Changing a nanobody against an Rdx family protein

A lysine stands out on a helix of our target, an Rdx family protein from Chloroflexota, its positive charge flanked by glutamates and a hydrophobic patch.

The target: MTDIPLQAQKHTVSIEYCVPCDYSQQALAVSEALVRDYQHLIDRLEFVMGSKGTFDVTVDDTVIFSKAEQKRFPEDGEVLELFEKAMGRQVEKYPRD

The starting nanobody: QVQLVESGGGLVQAGGSLRLSCAASGFTISDKFGYWYRQAPGKEREWVAAIFPSYGSTRYADSVKGRFTISRDNAKNTVYLQMNSLKPEDTAVYYCNVIDVDLGRGLPSYWGQGTQVTVSA

Predicted structure:
């Protein structure tokens, strides 16, 4: 079993989504991608139960995806690559067999 | 300064092809997100295609899958949209969009002025 680096810098990720709109599927899909590949870089992952058509993904206080600004949901792998870019360095995915 | 310049639009008959270009200056596109959007008269702007940084993974709207191809030439600092099997429904102004991500500065986003594509029946 490969050890996870203890000194990895960790981040807070927040996913805010519109509950009355039932954007839960999109929120869960984004969270699954982030957790499976980068749980070792994430200190806290939060869902924020919002309203008014919101769908925002935030890292540390920086919004990295906003449906209001992009006028769409993220595509497969898009938030994952936005997270990778936000790290500002090359990052390794969580090791799996 | 930072600039995106689109070209390659025009009038084409249904079934035809066009290649759109989006040349970037003032920044390097290879490590950024490239997108094409389009806006038809009286409609909201809609996303068409994306190319992701590094290895160039691509994504497409369902309405253009199999007909359009987004690509990037890093040496020419240019994003392309090859549009094949064009339909009258593809008539729109096409916009290039490039996005970077920087914790602390947010999501820098750059847009071109757009290029008109008109597909006649």
């Amino acid at each position: 079993m490969t050890d996870i680096p203890l000194q990895a810098q960790k981040h807070t990720v927040s996913i805010e989504y519109c509950v009355p709109c039932d954007y839960s599927q999109q929120a869960l899909a984004v969270s699954e991608a982030l957790v499976r590949d980068y749980q070792h870089l994430i200190d806290r992952l939060e869902f924020v139960m919002g309203s008014k058509g919101t769908f925002d993904v935030t890292v540390d206080d920086t919004v990295i995806f906003s449906k209001a600004e992009q006028k769409r949901f993220p595509e497969d792998g898009e938030v994952l690559e936005l997270f990778e870019k936000a790290m500002g360095r090359q990052v390794e995915k969580y090791p799996r067999d | 300064q930072v600039q995106l310049v689109e070209s390659g639009g025009g009038l084409v008959q249904a079934g035809g092809s066009l290649r759109l270009s989006c040349a970037a200056s003032g920044f390097t596109i290879s490590d950024k997100f490239g997108y094409w959007y389009r806006q038809a008269p009286g409609k909201e702007r809609e996303w068409v295609a994306a190319i992701f940084p590094s290895y160039g993974s691509t994504r497409y709207a369902d309405s253009v899958k199999g007909r359009f191809t987004i690509s990037r030439d890093n040496a020419k600092n240019t994003v392309y949209l090859q549009m094949n099997s064009l339909k009258p429904e593809d008539t729109a102004v096409y916009y290039c969009n490039v996005i970077d991500v920087d914790l602390g500065r947010g999501l820098p986003s750059y847009w071109g002025q757009g290029t008109q594509v008109t597909v006649s029946a």

All structures and binding effects here are computed, and none has been measured. Numbering runs sequentially along each chain, without an antibody scheme.

That lysine, the target's Lys85, initially forms salt bridges with the binder's Asp31 and Asp100. The binder's Phe33, Tyr35 and Phe52 lie along the same helix, while CDR3 reaches the neighboring strands. Every change is in the binder, and each mutant is compared with the best design so far, the parent sequence.

1. Q: What do Tyr55Lys in CDR2 and Ile99Val in CDR3 do?

A: Predicted affinity increases, and both changes are kept. Lys55 only grazes the target's Glu81, where tyrosine had no stable contact, and Val99 gives up a faint touch on its Gln70. Positive charge may suit the acidic helix, but these contacts explain little.

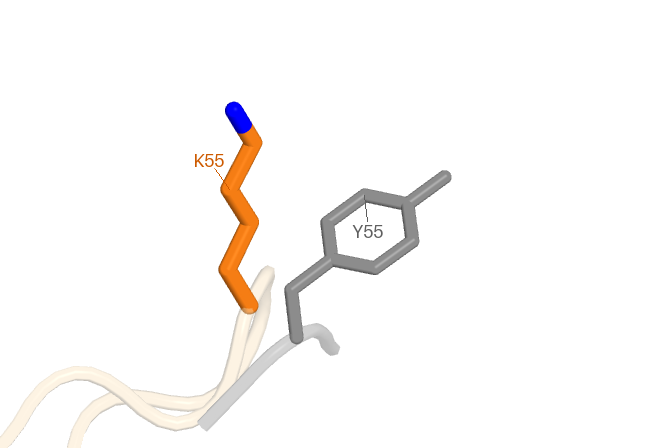
Tyr55Lys, with the old side chain gray and the new orange; target residues, blue in close-ups, are too distant to appear. The close-ups each come from a single predicted structure, whose polar contacts are dashed; only those that persist from model to model count as bonds in the text.

2. Q: What about Asp31Leu and Phe33Asp, both in CDR1?

A: Predicted affinity decreases sharply, and no reliable pose emerges. Leucine cannot replace Asp31's salt bridge to the target's Lys85. Phe33 rested against the target's Glu81, Leu82 and Lys85, where aspartate would offer less surface and an unwelcome negative charge.

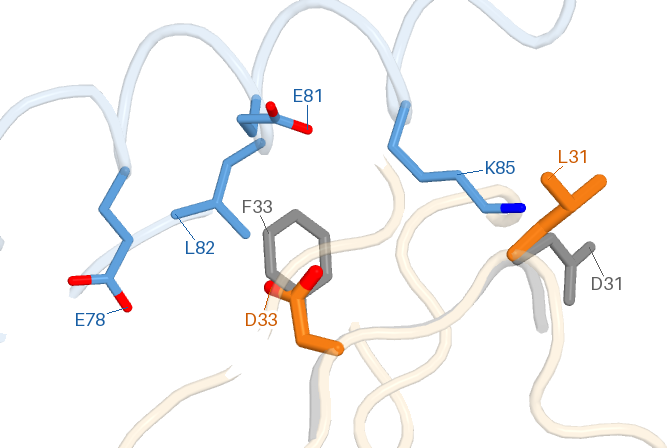
Asp31Leu and Phe33Asp overlaid on the parent's pose, with target Glu81, Leu82 and Lys85.

3. Q: How does CDR2 take Phe52Lys with Arg59His?

A: There is a large decrease in predicted affinity, and the pose is uncertain. Phe52 covered the target's Gly77, Glu78 and Glu81, while Arg59 hydrogen-bonded to its Asp76 backbone. Lysine lacks a flat ring, and histidine may be too short.

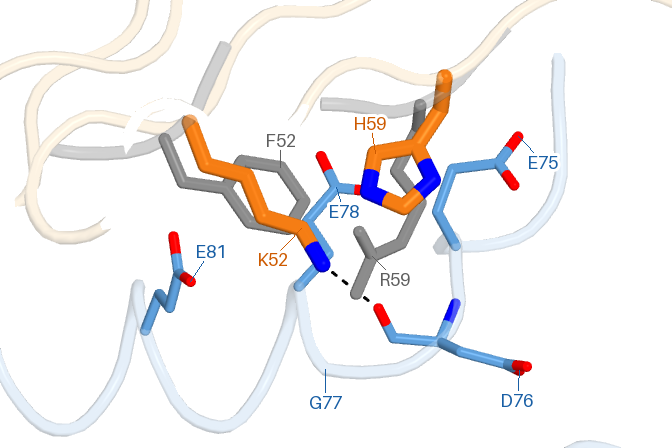
Phe52Lys and Arg59His, with target Glu75, Asp76, Glu78 and Glu81.

4. Q: What follows from Phe52Tyr in CDR2 and Leu107Arg in CDR3?

A: Predicted affinity increases greatly, giving a new parent sequence. Tyr52 keeps a ring against the target's Glu78 and Glu81. Leu107 simply leaned on the target's Ile64; arginine also reaches Val63 and hydrogen-bonds to Gln70 and the Ile64 backbone. The binder's Tyr37 gains a bond to the Gln70 backbone too. Arginine's long stem and polar tip plausibly suit this strand edge, though Tyr52 may contribute.

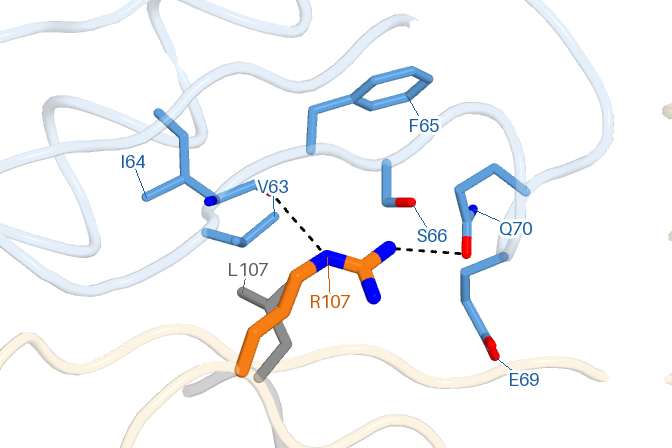
Leu107Arg, with target Val63, Ile64, Glu69 and Gln70.

5. Q: Suppose we make Pro53Leu in CDR2 and Arg107Phe?

A: Predicted affinity decreases steeply, with no dependable pose. Phenylalanine cannot make arginine's hydrogen bonds to the target's Ile64 and Gln70. Pro53 hardly met the target, but may shape its loop.

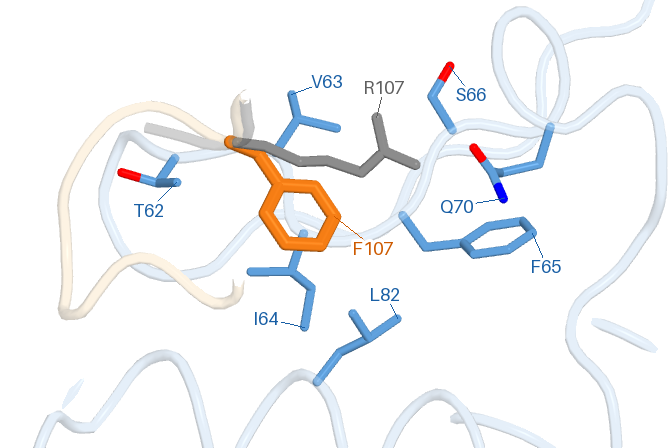
Arg107Phe overlaid on the parent's pose, with target Val63, Ile64 and Gln70.

6. Q: And Arg59Thr with Val101Tyr in CDR3?

A: The pair greatly decreases predicted affinity and leaves the pose unresolved. Threonine is probably too short for Arg59's bond to the target's Asp76. Val101 nestled against the target's Ile64 and Ala86, where tyrosine may be too bulky.

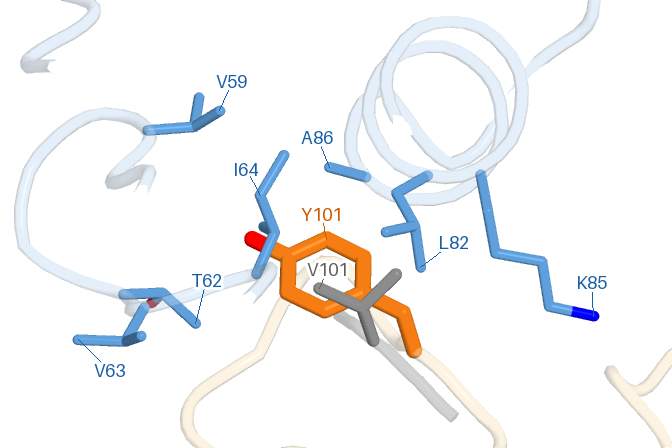
Val101Tyr, with target Ile64, Leu82, Lys85 and Ala86.

7. Q: What happens in CDR3 with Leu103Tyr and Gly106Arg?

A: Predicted affinity decreases markedly, and the mutant finds no convincing placement. Leu103 fitted against the target's Val59, Thr62 and Ala86, while Gly106 just brushed Thr62. Either larger side chain could disturb the loop's fit.

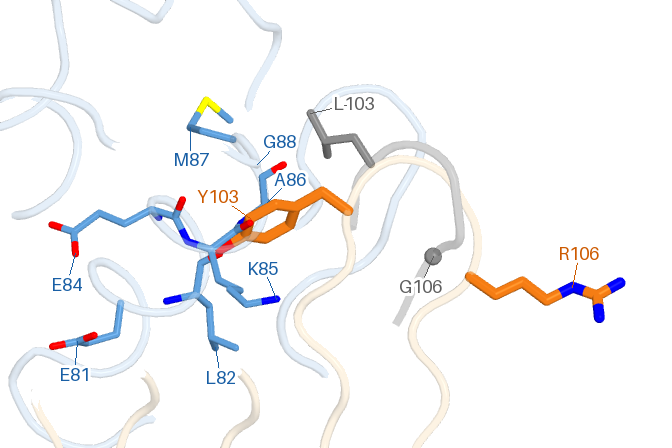
Leu103Tyr and Gly106Arg overlaid on the parent's pose, with target Lys85, Ala86 and Met87.

8. Q: Where does Asp31Leu lead alongside Arg107Ser?

A: To a large decrease in predicted affinity, without a trustworthy pose. Asp31 lay against the target's Lys85, and leucine removes its complementary charge. Serine is probably too short to span the target's Val63, Ile64 and Gln70 as arginine did.

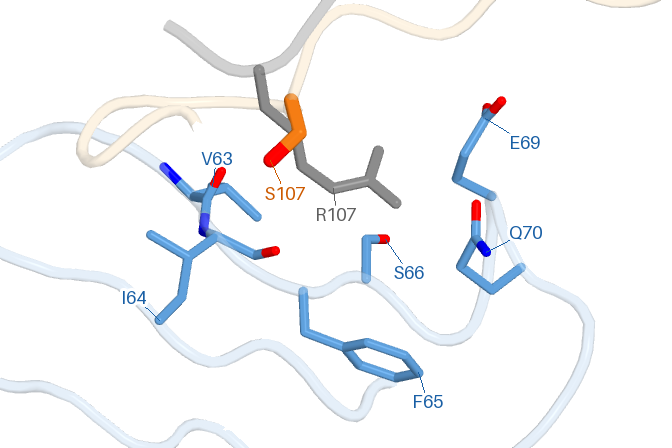
Arg107Ser overlaid on the parent's pose, with target Val63, Ile64 and Gln70.

9. Q: How do Gly106Asp and Ser109Glu fare in CDR3?

A: Predicted affinity decreases heavily, and the pose is in doubt. Neither original residue made much contact, so lost contacts explain little. Ser109 sat near the target's Glu69, however, which might repel a glutamate.

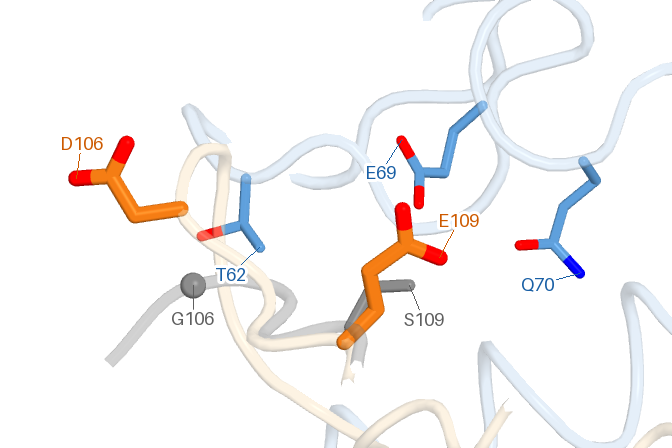
Gly106Asp and Ser109Glu overlaid on the parent's pose, with target Thr62, Glu69 and Gln70.

10. Q: What of Pro53Ile with Arg107His?

A: The decrease in predicted affinity is large, and no pose is credible. Histidine can form hydrogen bonds, but may not reach the target's Ile64 backbone and Gln70 together. Losing Pro53, which only skimmed the target's Glu81, could also matter.

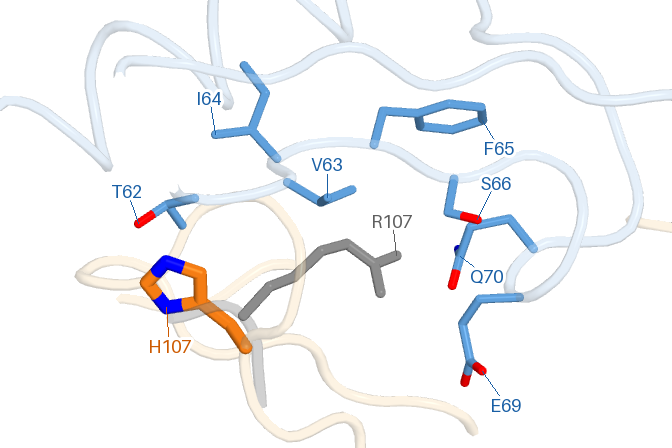
Arg107His overlaid on the parent's pose, with target Ile64, Glu69 and Gln70.

11. Q: What comes of Phe33Arg and Ser109Thr?

A: Predicted affinity decreases strongly, with no settled pose. Arginine would trade the ring covering the target's Leu82 for a positive charge beside its Lys85. That seems likelier to matter than the modest change at peripheral position 109.

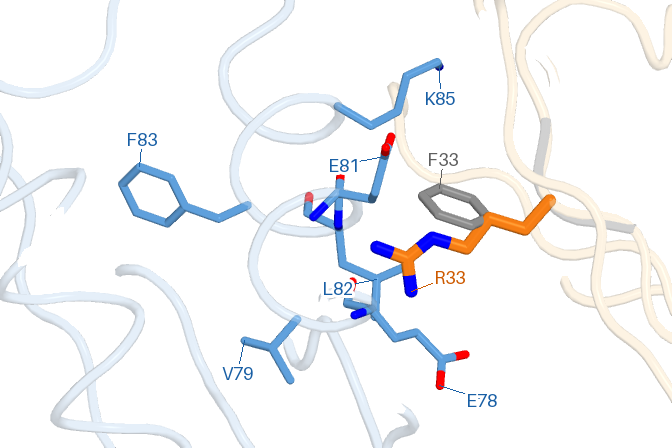
Phe33Arg overlaid on the parent's pose, with target Glu81, Leu82 and Lys85.

12. Q: What about Ser54Arg in CDR2 and Pro108Thr in CDR3?

A: Predicted affinity increases, and both changes join the parent sequence. Ser54 scarcely reached the target's Glu81, whereas arginine forms a salt bridge with its Glu84. Position 108 has no lasting contact either way, but the binder's Leu103 now meets the target's Met87 and makes a backbone hydrogen bond with Ala86. The charge pair and a reshaped CDR3 could both help.

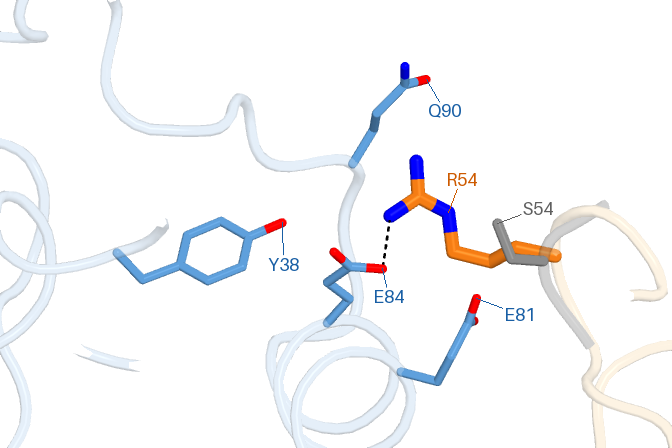
Ser54Arg, with target Glu81, Glu84 and Gln90.

13. Q: How does CDR2 respond to Ser57Ala and Arg59Lys?

A: Predicted affinity is essentially unchanged, and the parent sequence stays. Alanine loses only a glancing contact with the target's Glu81, and lysine preserves the bond to its Asp76 backbone. A long, positive side chain appears sufficient at 59.

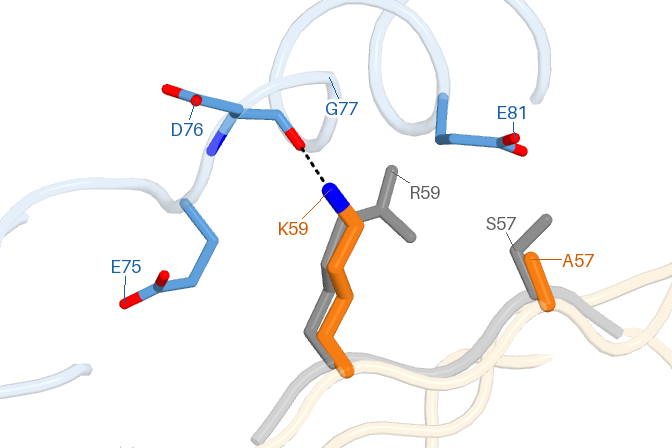
Ser57Ala and Arg59Lys, with target Glu75, Asp76 and Glu81.

14. Q: What results from Tyr35Asp in CDR1 with Gly106Asn?

A: Predicted affinity decreases a great deal. Tyr35 pressed against the target's Glu78 and hydrogen-bonded to it; aspartate instead pairs with the target's Arg72. That salt bridge apparently cannot compensate, although Asn106, with no stable contact, may also strain CDR3.

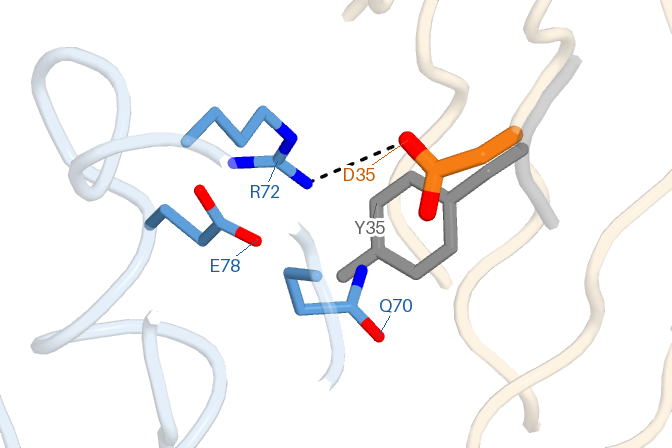
Tyr35Asp, with target Gln70, Arg72 and Glu78.

15. Q: And Gly106Ala with Arg107Lys?

A: Here predicted affinity decreases. In this parent sequence, Arg107 forms a salt bridge with the target's Glu69. Lysine retains it and rests on Ile64, but loses Val63 and the Gln70 hydrogen bond. Charge alone seems insufficient, though Ala106, clear of the target, may share responsibility.

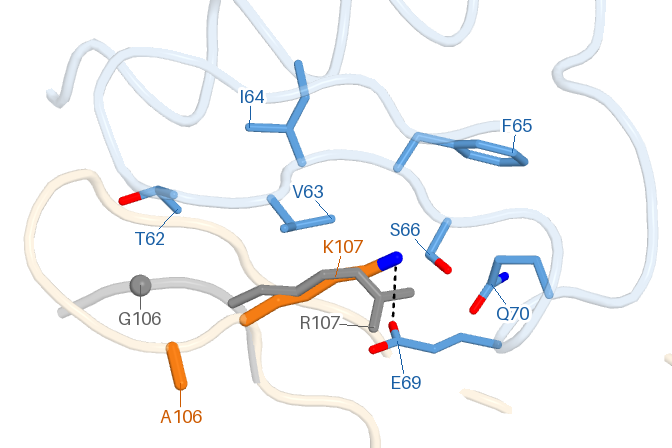
Gly106Ala and Arg107Lys, with target Val63, Ile64, Glu69 and Gln70.

16. Q: What do Tyr35His and Tyr52Asp bring?

A: A decrease in predicted affinity. Both tyrosines lay against the target's Glu78. His35 barely reaches it, and Asp52 puts a negative charge next to the target's Glu81. The binder's Arg59 also loses its hydrogen bond. Large, uncharged rings seem better suited here.

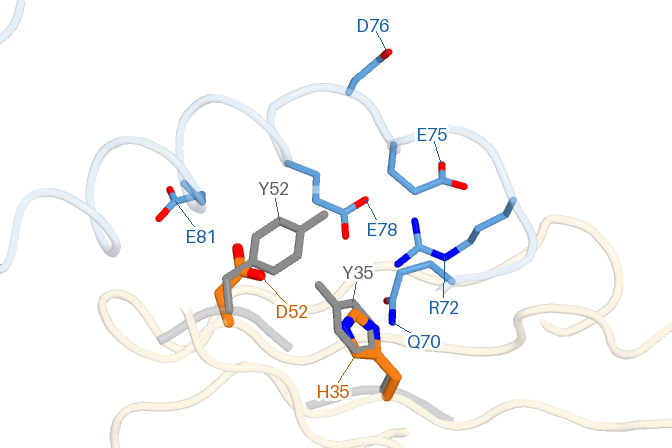
Tyr35His and Tyr52Asp, with target Arg72, Glu78 and Glu81.

17. Q: What is the effect of Phe33Ile with Asp100Glu in CDR3?

A: Predicted affinity decreases sharply. Glu100 keeps the salt bridge to the target's Lys85, but Ile33 touches only its Leu82, surrendering Glu81 and Lys85. The ring's breadth probably matters beyond its hydrophobicity, although the longer acid could also shift the fit.

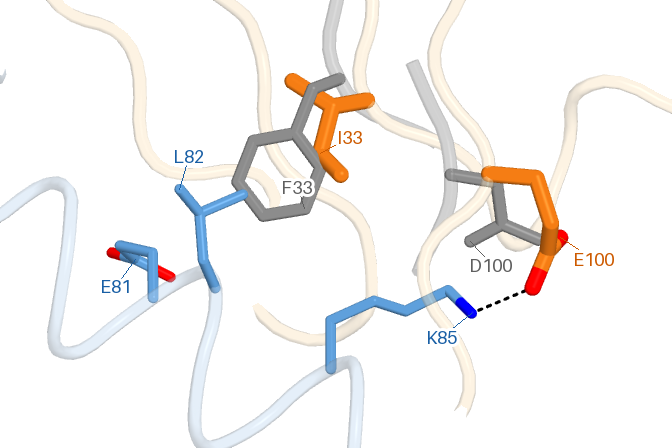
Phe33Ile and Asp100Glu, with target Glu81, Leu82 and Lys85.

The best design is mutant 12, carrying Phe52Tyr, Ser54Arg, Tyr55Lys, Ile99Val, Leu107Arg and Pro108Thr. Its predicted affinity is far above the start's, and its interface is modelled with confidence.

Its sequence: QVQLVESGGGLVQAGGSLRLSCAASGFTISDKFGYWYRQAPGKEREWVAAIYPRKGSTRYADSVKGRFTISRDNAKNTVYLQMNSLKPEDTAVYYCNVVDVDLGRGRTSYWGQGTQVTVSA

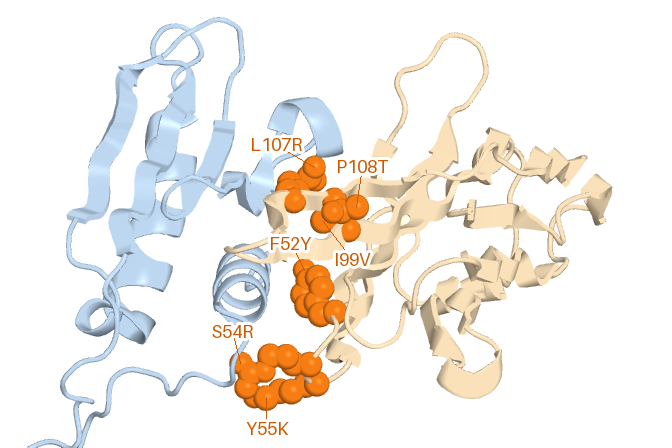
The final complex, target pale blue and binder pale orange, with changed side chains as orange spheres.

What does this target want? Because changes came in pairs, individual preferences remain inferences. The predictions favor aromatic rings at binder positions 33, 35 and 52 along the target's helix, and aspartates at 31 and 100 beside its Lys85. They favor arginine at 107 for the target's Glu69 and Gln70, arginine at 54 for its Glu84, and arginine or lysine at 59 for its Asp76 backbone. Aliphatic side chains at binder positions 101 and 103 suit the patch around the target's Ala86. The predictions argue against replacing those rings with charges, shortening Arg107, adding bulk at 101 or 103, putting acids beside the target's glutamates, and giving up the binder's Pro53 or Gly106.